Client: The target is UPF0102 protein KDJ52_23890 from an Anaerolineae bacterium: MDSRKQTGQQGEDIAAGYFIERGFHILDRNWRCPTGELDIVMEQGDILIFVEVRTRRGQRYGTAEESITPGKQARLIELAHSYIQQVQPPHRQWRIDIAAVRLGHGSPQINHLENAIGW

The starting antibody Fv is: VH: QVQLVQSGGEVKKPGASVKVSCKASGYSVAYLDISWVRQAPGQGLEWMGWIAQSIGETKYAQKVQGRVSMTIDTHTSTANMELRSLRSDDTAVYYCAKVHSFRLSGRTLWYIGVWGQGTTVTVSS VL: DVVMTQSPLSLPVTLGQPASISCRSSQSLVYDNGDTYLSWFQQRPGQSPRRLIYKVSNRASGVPDRFSGSGSGTDFTLKISRVEAEDVGVYYCMQGTHSPVTFGGGTKVEIK

Computed backbone of the complex, before any changes:
């Protein structure tokens, strides 16, 4: 397993634990379709939440790395729709969040950006 | 997308046991919730039970209670259903299907999503 | 358990003609949030079931618009506006409002 895949997987595991501790119910991880992958699908209350996990190791430019390009935003929206069409979840509302995970010498740092994609 | 691939068909004698496997791809096994449904020749769908690790629940239909075991192997992303003390009327196609357990309005709602291809089990002398 | 009753059990149809399948539940399928978790599945000969309709009237991805669902409470209907040869198979309703999920007995659609 190359180091980028290990770093991404570590970041996703950390983010999953962070959300479980805060009362989110994780529904799916690494959900795949032909056009890409959704990192975490979870719910809280009656809202369905798609989480894009961004992981960086030991860098001081974390806030700049939390930005998502317009092209990536469009892709995440398409993936969310694909999930909804295939799984047909019962939720009336959904959103896309970002979990920015920074790995370093100390405890991992997580910045959770709610409703970060879309409007 | 999630795909479910089941083990091959089997021929068994009455009194034997059968184990049907269902391998999932596309997400972590820690969130694998599976329902088992069978279909006897020319008959409708019969729910056998489910195992939902996400909420720590395993539930069996009364008709098979005591003869069935459902498990998930997290290392292989594989759900297994074992049916013991087979009878000729257990002859059926056995399906696994992805269940989604949603916590809406304070209660759990159950959805059946994608299905495996089916495993034919024939019980004959 | 909620009993789901389908009619008819067998439905011979002429290509290009409409078809209608009924499903009745022994209890209301309205959930606390006001939604109704009634689905329709199609099983073509030799295939596993696939979902056609969810929440009474919503078509699943890739399902042609000749399929429509309607109903409320305990009475539900699946309609095919113009039957095509590929529509041969068995159709099942399923309720997801109450635990455990339960299926109707199926309706076999055949071309006459």
């Amino acid at each position: 397993m190359d180091s980028r895949k290990q770093t991404g997987q570590q970041g996703e595991d950390i983010a999953a634990g962070y959300f479980i501790e805060r009362g989110f119910h994780i529904l799916d991880r690494n959900w795949r379709c032909p056009t890409g992958e959704l990192d975490i699908v979870m719910e809280q209350g009656d809202i369905l939440i798609f989480v894009e996990v961004r992981t960086r190791r030991g860098q001081r430019y974390g806030t700049a790395e939390e930005s998502i390009t317009p092209g990536k935003q469009a892709r995440l929206i398409e993936l969310a729709h694909s999930y909804i069409q295939q799984v047909q979840p019962p939720h009336r509302q959904w959103r896309i969040d970002i979990a920015a995970v920074r790995l370093g010498h100390g405890s991992p740092q997580i910045n959770h950006l709610e409703n970060a994609i879309g409007w | 997308q999630v795909q479910l691939v089941q083990s091959g068909g089997e021929v068994k004698k009455p009194g034997a046991s059968v184990k049907v496997s269902c391998k999932a791809s596309g997400y972590s096994v820690a969130y694998l919730d599976i329902s088992w449904v069978r279909q006897a020749p020319g008959q409708g769908l019969e729910w056998m039970g489910w195992i939902a690790q996400s909420i720590g629940e395993t539930k069996y239909a009364q008709k098979v209670q005591g003869r069935v075991s459902m498990t998930i192997d997290t290392h292989t992303s594989t759900a297994n259903m074992e049916l013991r003390s087979l009878r000729s009327d257990d002859t059926a196609v056995y399906y696994c299907a992805k269940v989604h357990s949603f916590r809406l309005s304070g209660r759990t709602l159950w959805y059946i999503g994608v299905w495996g291809q089916g495993t034919t089990v024939t019980v004959s002398s | 358990d909620v009993v789901m009753t389908q009619s008819p059990l067998s439905l011979p149809v002429t290509l290009g003609q409409p078809a209608s399948i009924s499903c009745r539940s022994s209890q209301s399928l309205v959930y606390d949030n006001g939604d109704t978790y009634l689905s329709w599945f199609q099983q073509r000969p030799g295939q596993s079931p696939r979902r056609l309709i969810y929440k009474v009237s919503n078509r699943a991805s890739g399902v042609p618009d000749r399929f429509s669902g309607s109903g409320s409470g305990t009475d539900f209907t699946l309609k095919i506006s113009r039957v095509e040869a590929e529509d041969v198979g068995v159709y099942y309703c399923m309720q997801g409002t109450h635990s455990p999920v339960t299926f109707g007995g199926g309706t076999k659609v055949e071309i006459k």

Consultant: All structures and outcomes here are model predictions, and real binding may differ.

Client: Numbering sequentially along the heavy (HC) and light (LC) chains, what does LC Tyr54Thr do?

Consultant: This framework tyrosine rests against target Gln88. With threonine, predicted binding is stronger, so the variant becomes the parent for further mutations. Thr54 hydrogen-bonds to Gln88, which may suit that polar side chain better, though contacts elsewhere also change.

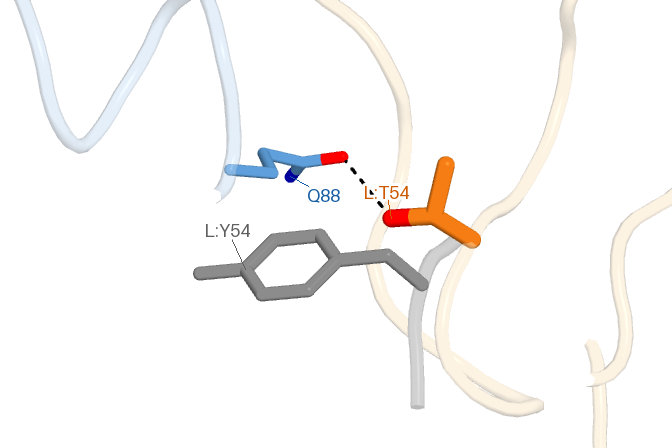
LC Tyr54Thr beside target Gln88, with the old side chain gray, the new one orange and the target blue. Dashes in these pictures mark polar contacts in a single prediction; the description keeps to bonds found in a majority of the models.

Client: And HC Leu109Tyr?

Consultant: Leu109, in CDR-H3, touches target Pro90. The variant is far inferior by the score. The model cannot place the antibody reliably; perhaps tyrosine is too bulky here.

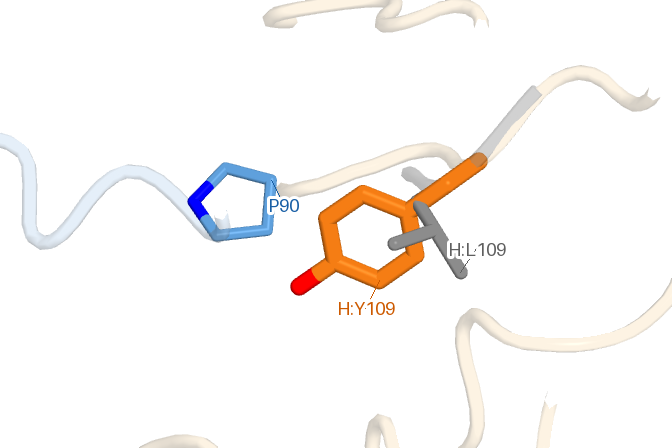
HC Leu109Tyr near target Pro90.

Client: What about LC Asp35Trp?

Consultant: Asp35, in CDR-L1, forms a salt bridge with target Arg92. Tryptophan is predicted to diminish binding sharply. No dependable binding arrangement emerges, plausibly because a large neutral ring cannot replace the charge pairing.

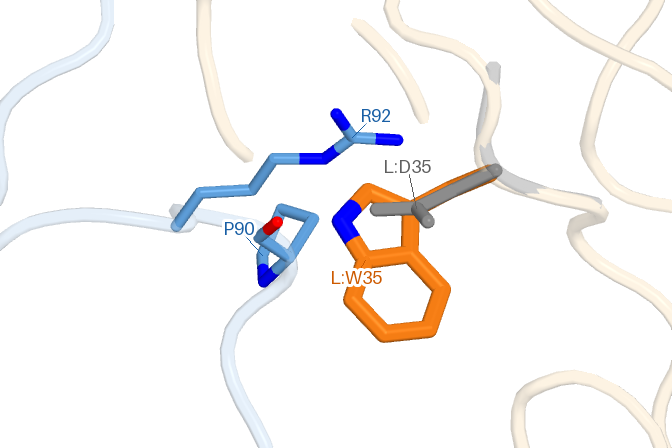
LC Asp35Trp laid onto the parent's pose, with target Pro90 and Arg92.

Client: How does HC Phe102Tyr fare?

Consultant: This CDR-H3 ring lies against target Leu27, Pro89, Pro90 and His91. The mutation is computed to be favorable and is kept. Tyrosine touches the same residues, while some contacts elsewhere disappear, so the contacts do not explain the gain.

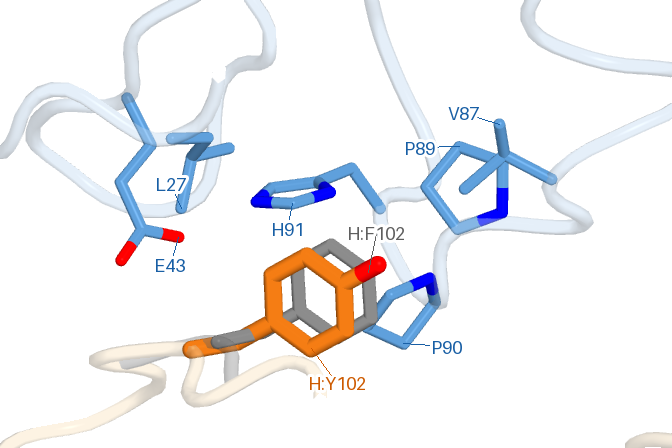
HC Phe102Tyr among target Leu27, Glu43, Pro89, Pro90 and His91.

Client: What happens with LC Tyr37Phe?

Consultant: Tyr37, in CDR-L1, leans on target Pro90. Removing its hydroxyl is predicted to boost binding, and this variant becomes the parent. Phenylalanine still meets Pro90, suggesting that the ring is what matters against this nonpolar residue.

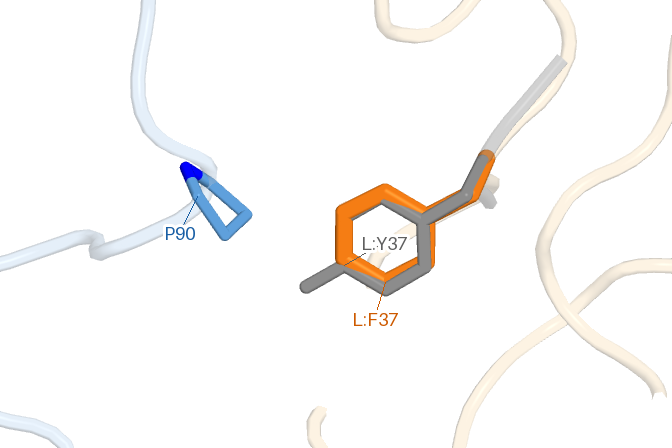
LC Tyr37Phe beside target Pro90.

Client: And LC Asp35Glu?

Consultant: In the parent, Asp35 both touches target Arg92 and pairs with its charge. Predicted binding is much weaker with glutamate. The salt bridge survives, but LC Lys55 loses its hydrogen bond to the target Pro90 backbone, and HC Arg103 leaves target His25. Charge alone seems insufficient; the extra length may disturb the surrounding fit.

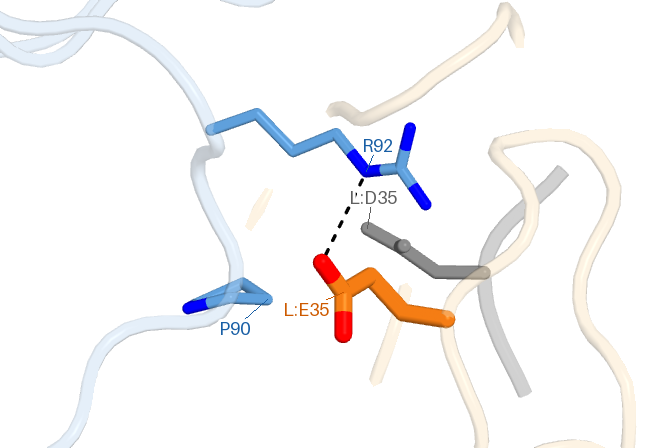
LC Asp35Glu with target Pro90 and Arg92.

Client: What does HC Leu104Pro do?

Consultant: Leu104, in CDR-H3, contacts target Asp46, Pro90 and His91. By the model, this variant is far less likely to bind. Proline only grazes target Gly45 and Asp46, and neighboring HC Ser105 loses its hydrogen bonds to Asp46. Proline probably both lacks leucine's reach and constrains the loop.

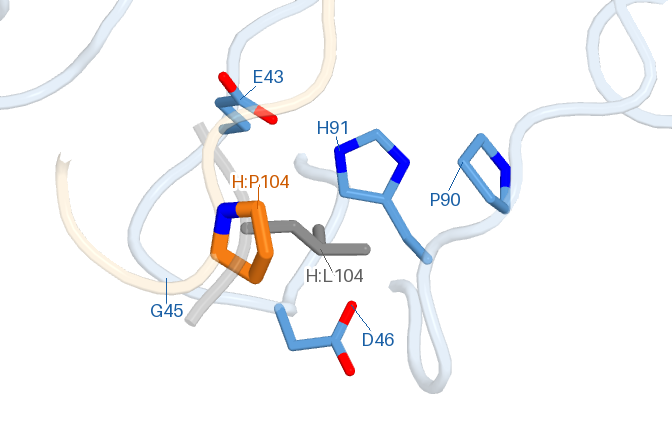
HC Leu104Pro near target Gly45, Asp46, Pro90 and His91.

Client: How about LC Phe37Met?

Consultant: The parent's phenylalanine sits against target Pro90. Methionine is computed to be highly unfavorable. The model finds no trustworthy placement for the complex. Since tyrosine and phenylalanine are both accommodated, a flexible chain may be a poor substitute for a flat ring.

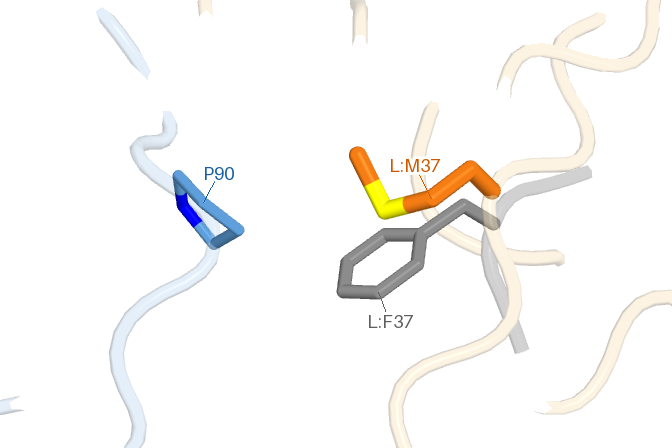
LC Phe37Met laid onto the parent's pose, with target Pro90.

Client: And HC Tyr111Gln?

Consultant: Tyr111, in CDR-H3, only brushes target Gln88 and Pro90. The variant is superior by the score and is carried forward. Glutamine hydrogen-bonds to the backbone of target Val87 and Gln88. The antibody also shifts, bringing HC Tyr31 onto target Ala16 and Ile20 and HC Leu32 onto target Asp28, while some LC hydrogen bonds are lost, including Thr54's to Gln88. An amide probably suits this exposed backbone better, though the repositioning may contribute too.

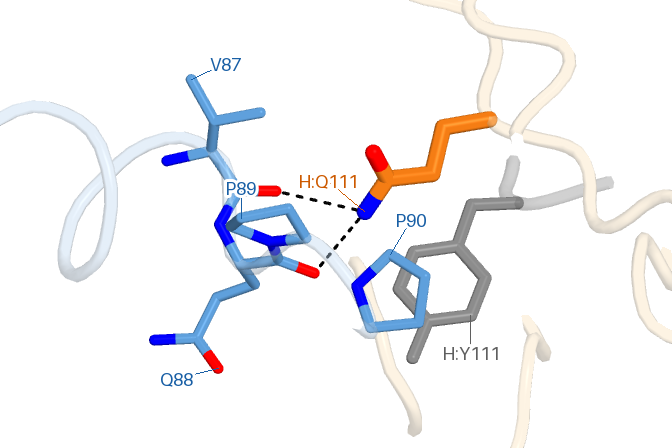
HC Tyr111Gln alongside target Val87, Gln88, Pro89 and Pro90.

Client: What comes of HC Leu104Val?

Consultant: Leucine now rests on target Pro90 and His91. Valine is predicted to diminish binding greatly. It keeps both contacts and adds target Asp46, so local contacts do not explain the drop. Farther away, HC Tyr31 loses target Ala16, and HC Leu32 loses target Asp28 and Arg29. As with proline, leucine's particular shape may be missed.

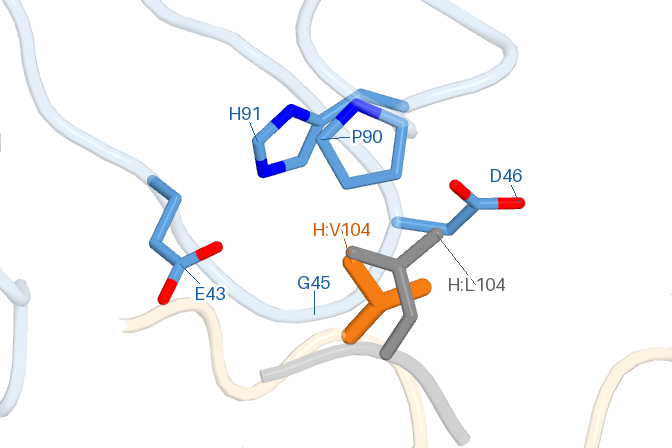
HC Leu104Val near target Asp46, Pro90 and His91.

Client: What about HC Tyr102Arg?

Consultant: Tyr102 nestles among target Leu27, Pro89, Pro90 and His91. With arginine, predicted binding is far weaker. No reliable pose results, and a flexible, charged side chain presumably suits this largely nonpolar patch less than either aromatic ring.

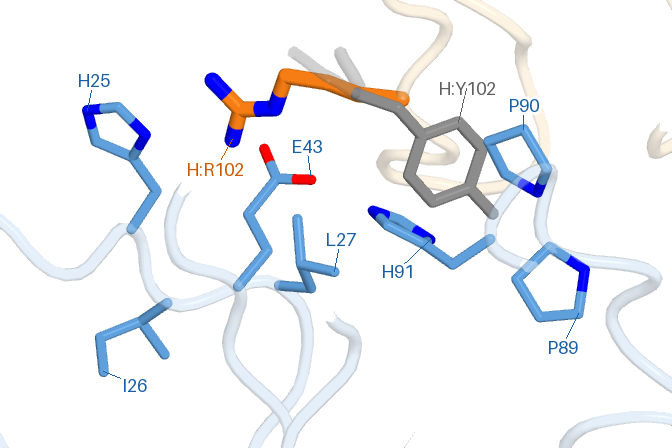
HC Tyr102Arg with target Leu27, Glu43, Pro89, Pro90 and His91.

Client: And HC Ser105Tyr?

Consultant: Ser105, in CDR-H3, hydrogen-bonds to target Asp46 through both backbone and side chain. By the score, the variant is markedly inferior. Tyrosine finds no lasting contact, and the antibody moves, giving up CDR-H1 packing. The ring likely cannot put its hydroxyl where serine's meets the carboxylate.

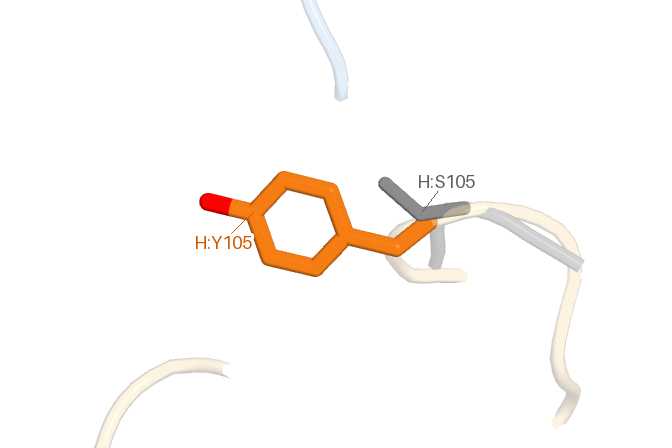
HC Ser105Tyr, with the parent laid onto the variant's pose.

Client: How does HC Ser54Thr fare?

Consultant: This CDR-H2 serine touches target Ile20 and Ile26 and hydrogen-bonds to the Ile26 backbone. The mutation is computed to be strongly unfavorable. Threonine merely skims target Ile26 and Leu27 in a shifted pose, without that bond. Its added methyl may crowd a close-fitting spot.

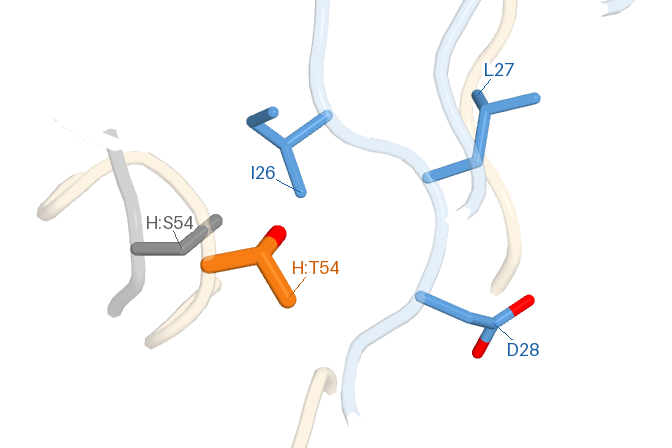
HC Ser54Thr near target Ile26, Leu27 and Asp28, with the parent laid onto the variant's pose.

Client: What happens with HC Ile55Leu?

Consultant: Ile55, also in CDR-H2, lies against target His25. The model makes this variant much less likely to bind. Leucine holds no consistent contact, and HC Ser54 loses its hold on target Ile26. Isoleucine's branching near the backbone may help position both residues.

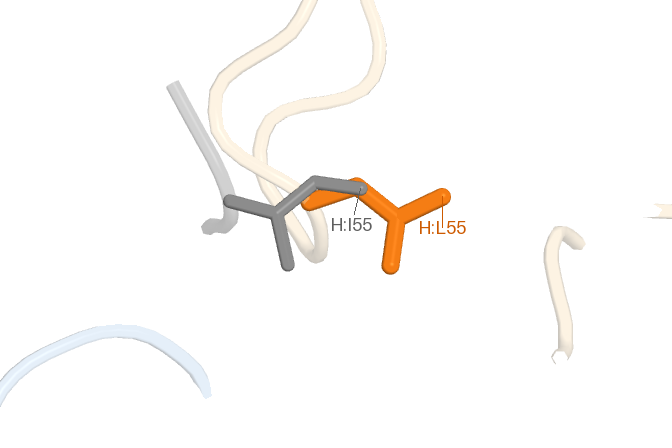
HC Ile55Leu, with the parent laid onto the variant's pose.

Client: And HC Ser101Thr?

Consultant: Ser101, in CDR-H3, has only faint contact with target His25 and Glu43. Predicted binding is weaker with threonine. It stays at the margin, near target His25 and Leu27, but the antibody shifts, gaining LC hydrogen bonds while losing CDR-H1 packing on target Ala16, Ile20 and Asp28. The effect is probably indirect, through loop shape.

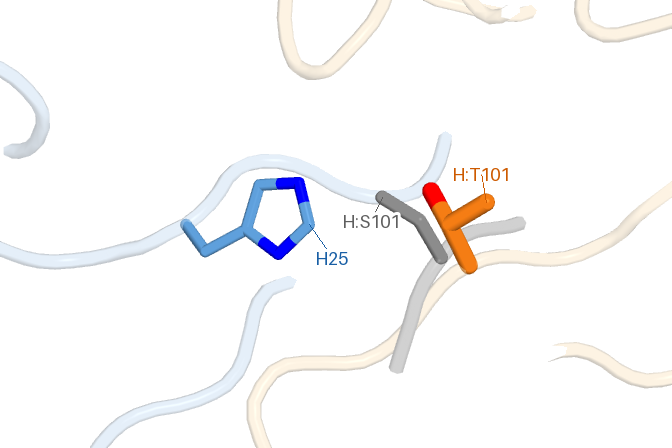
HC Ser101Thr near target His25.

Client: Which design is best overall?

Consultant: The one combining LC Tyr54Thr, LC Tyr37Phe, HC Phe102Tyr and HC Tyr111Gln, whose predicted binding is much stronger than the starting design's: VH: QVQLVQSGGEVKKPGASVKVSCKASGYSVAYLDISWVRQAPGQGLEWMGWIAQSIGETKYAQKVQGRVSMTIDTHTSTANMELRSLRSDDTAVYYCAKVHSYRLSGRTLWQIGVWGQGTTVTVSS VL: DVVMTQSPLSLPVTLGQPASISCRSSQSLVYDNGDTFLSWFQQRPGQSPRRLITKVSNRASGVPDRFSGSGSGTDFTLKISRVEAEDVGVYYCMQGTHSPVTFGGGTKVEIK

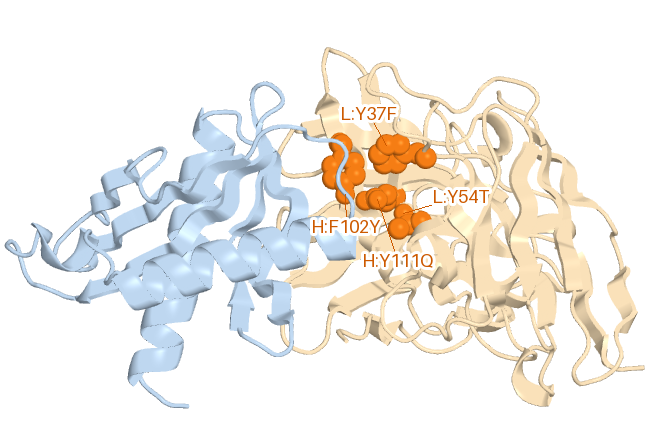
The final complex, with the target pale blue, the antibody pale orange and the mutated side chains as orange spheres.

Client: What does this target want from a binder?

Consultant: The predictions favor nonpolar packing around target Pro90: aromatic rings at HC 102 and LC 37, preferably tyrosine and phenylalanine respectively, and leucines at HC 104 and 109.

Around that core, they favor closely fitted polar partners: LC Asp35 for target Arg92, HC Ser105 for target Asp46, and HC Gln111 for the backbone of target Val87 and Gln88, with threonine preferred over tyrosine at nearby LC 54. HC Ser54 and Ile55 hold the target strand at His25 and Ile26, while HC Tyr31 and Leu32 extend the packing.

They argue against bulky rings at LC 35, HC 105 and HC 109, arginine at HC 102, methionine at LC 37 and proline at HC 104. Even conservative changes in length or branching are computed to be costly at LC 35 and HC 54, 55, 101 and 104, so shape needs as much care as chemistry.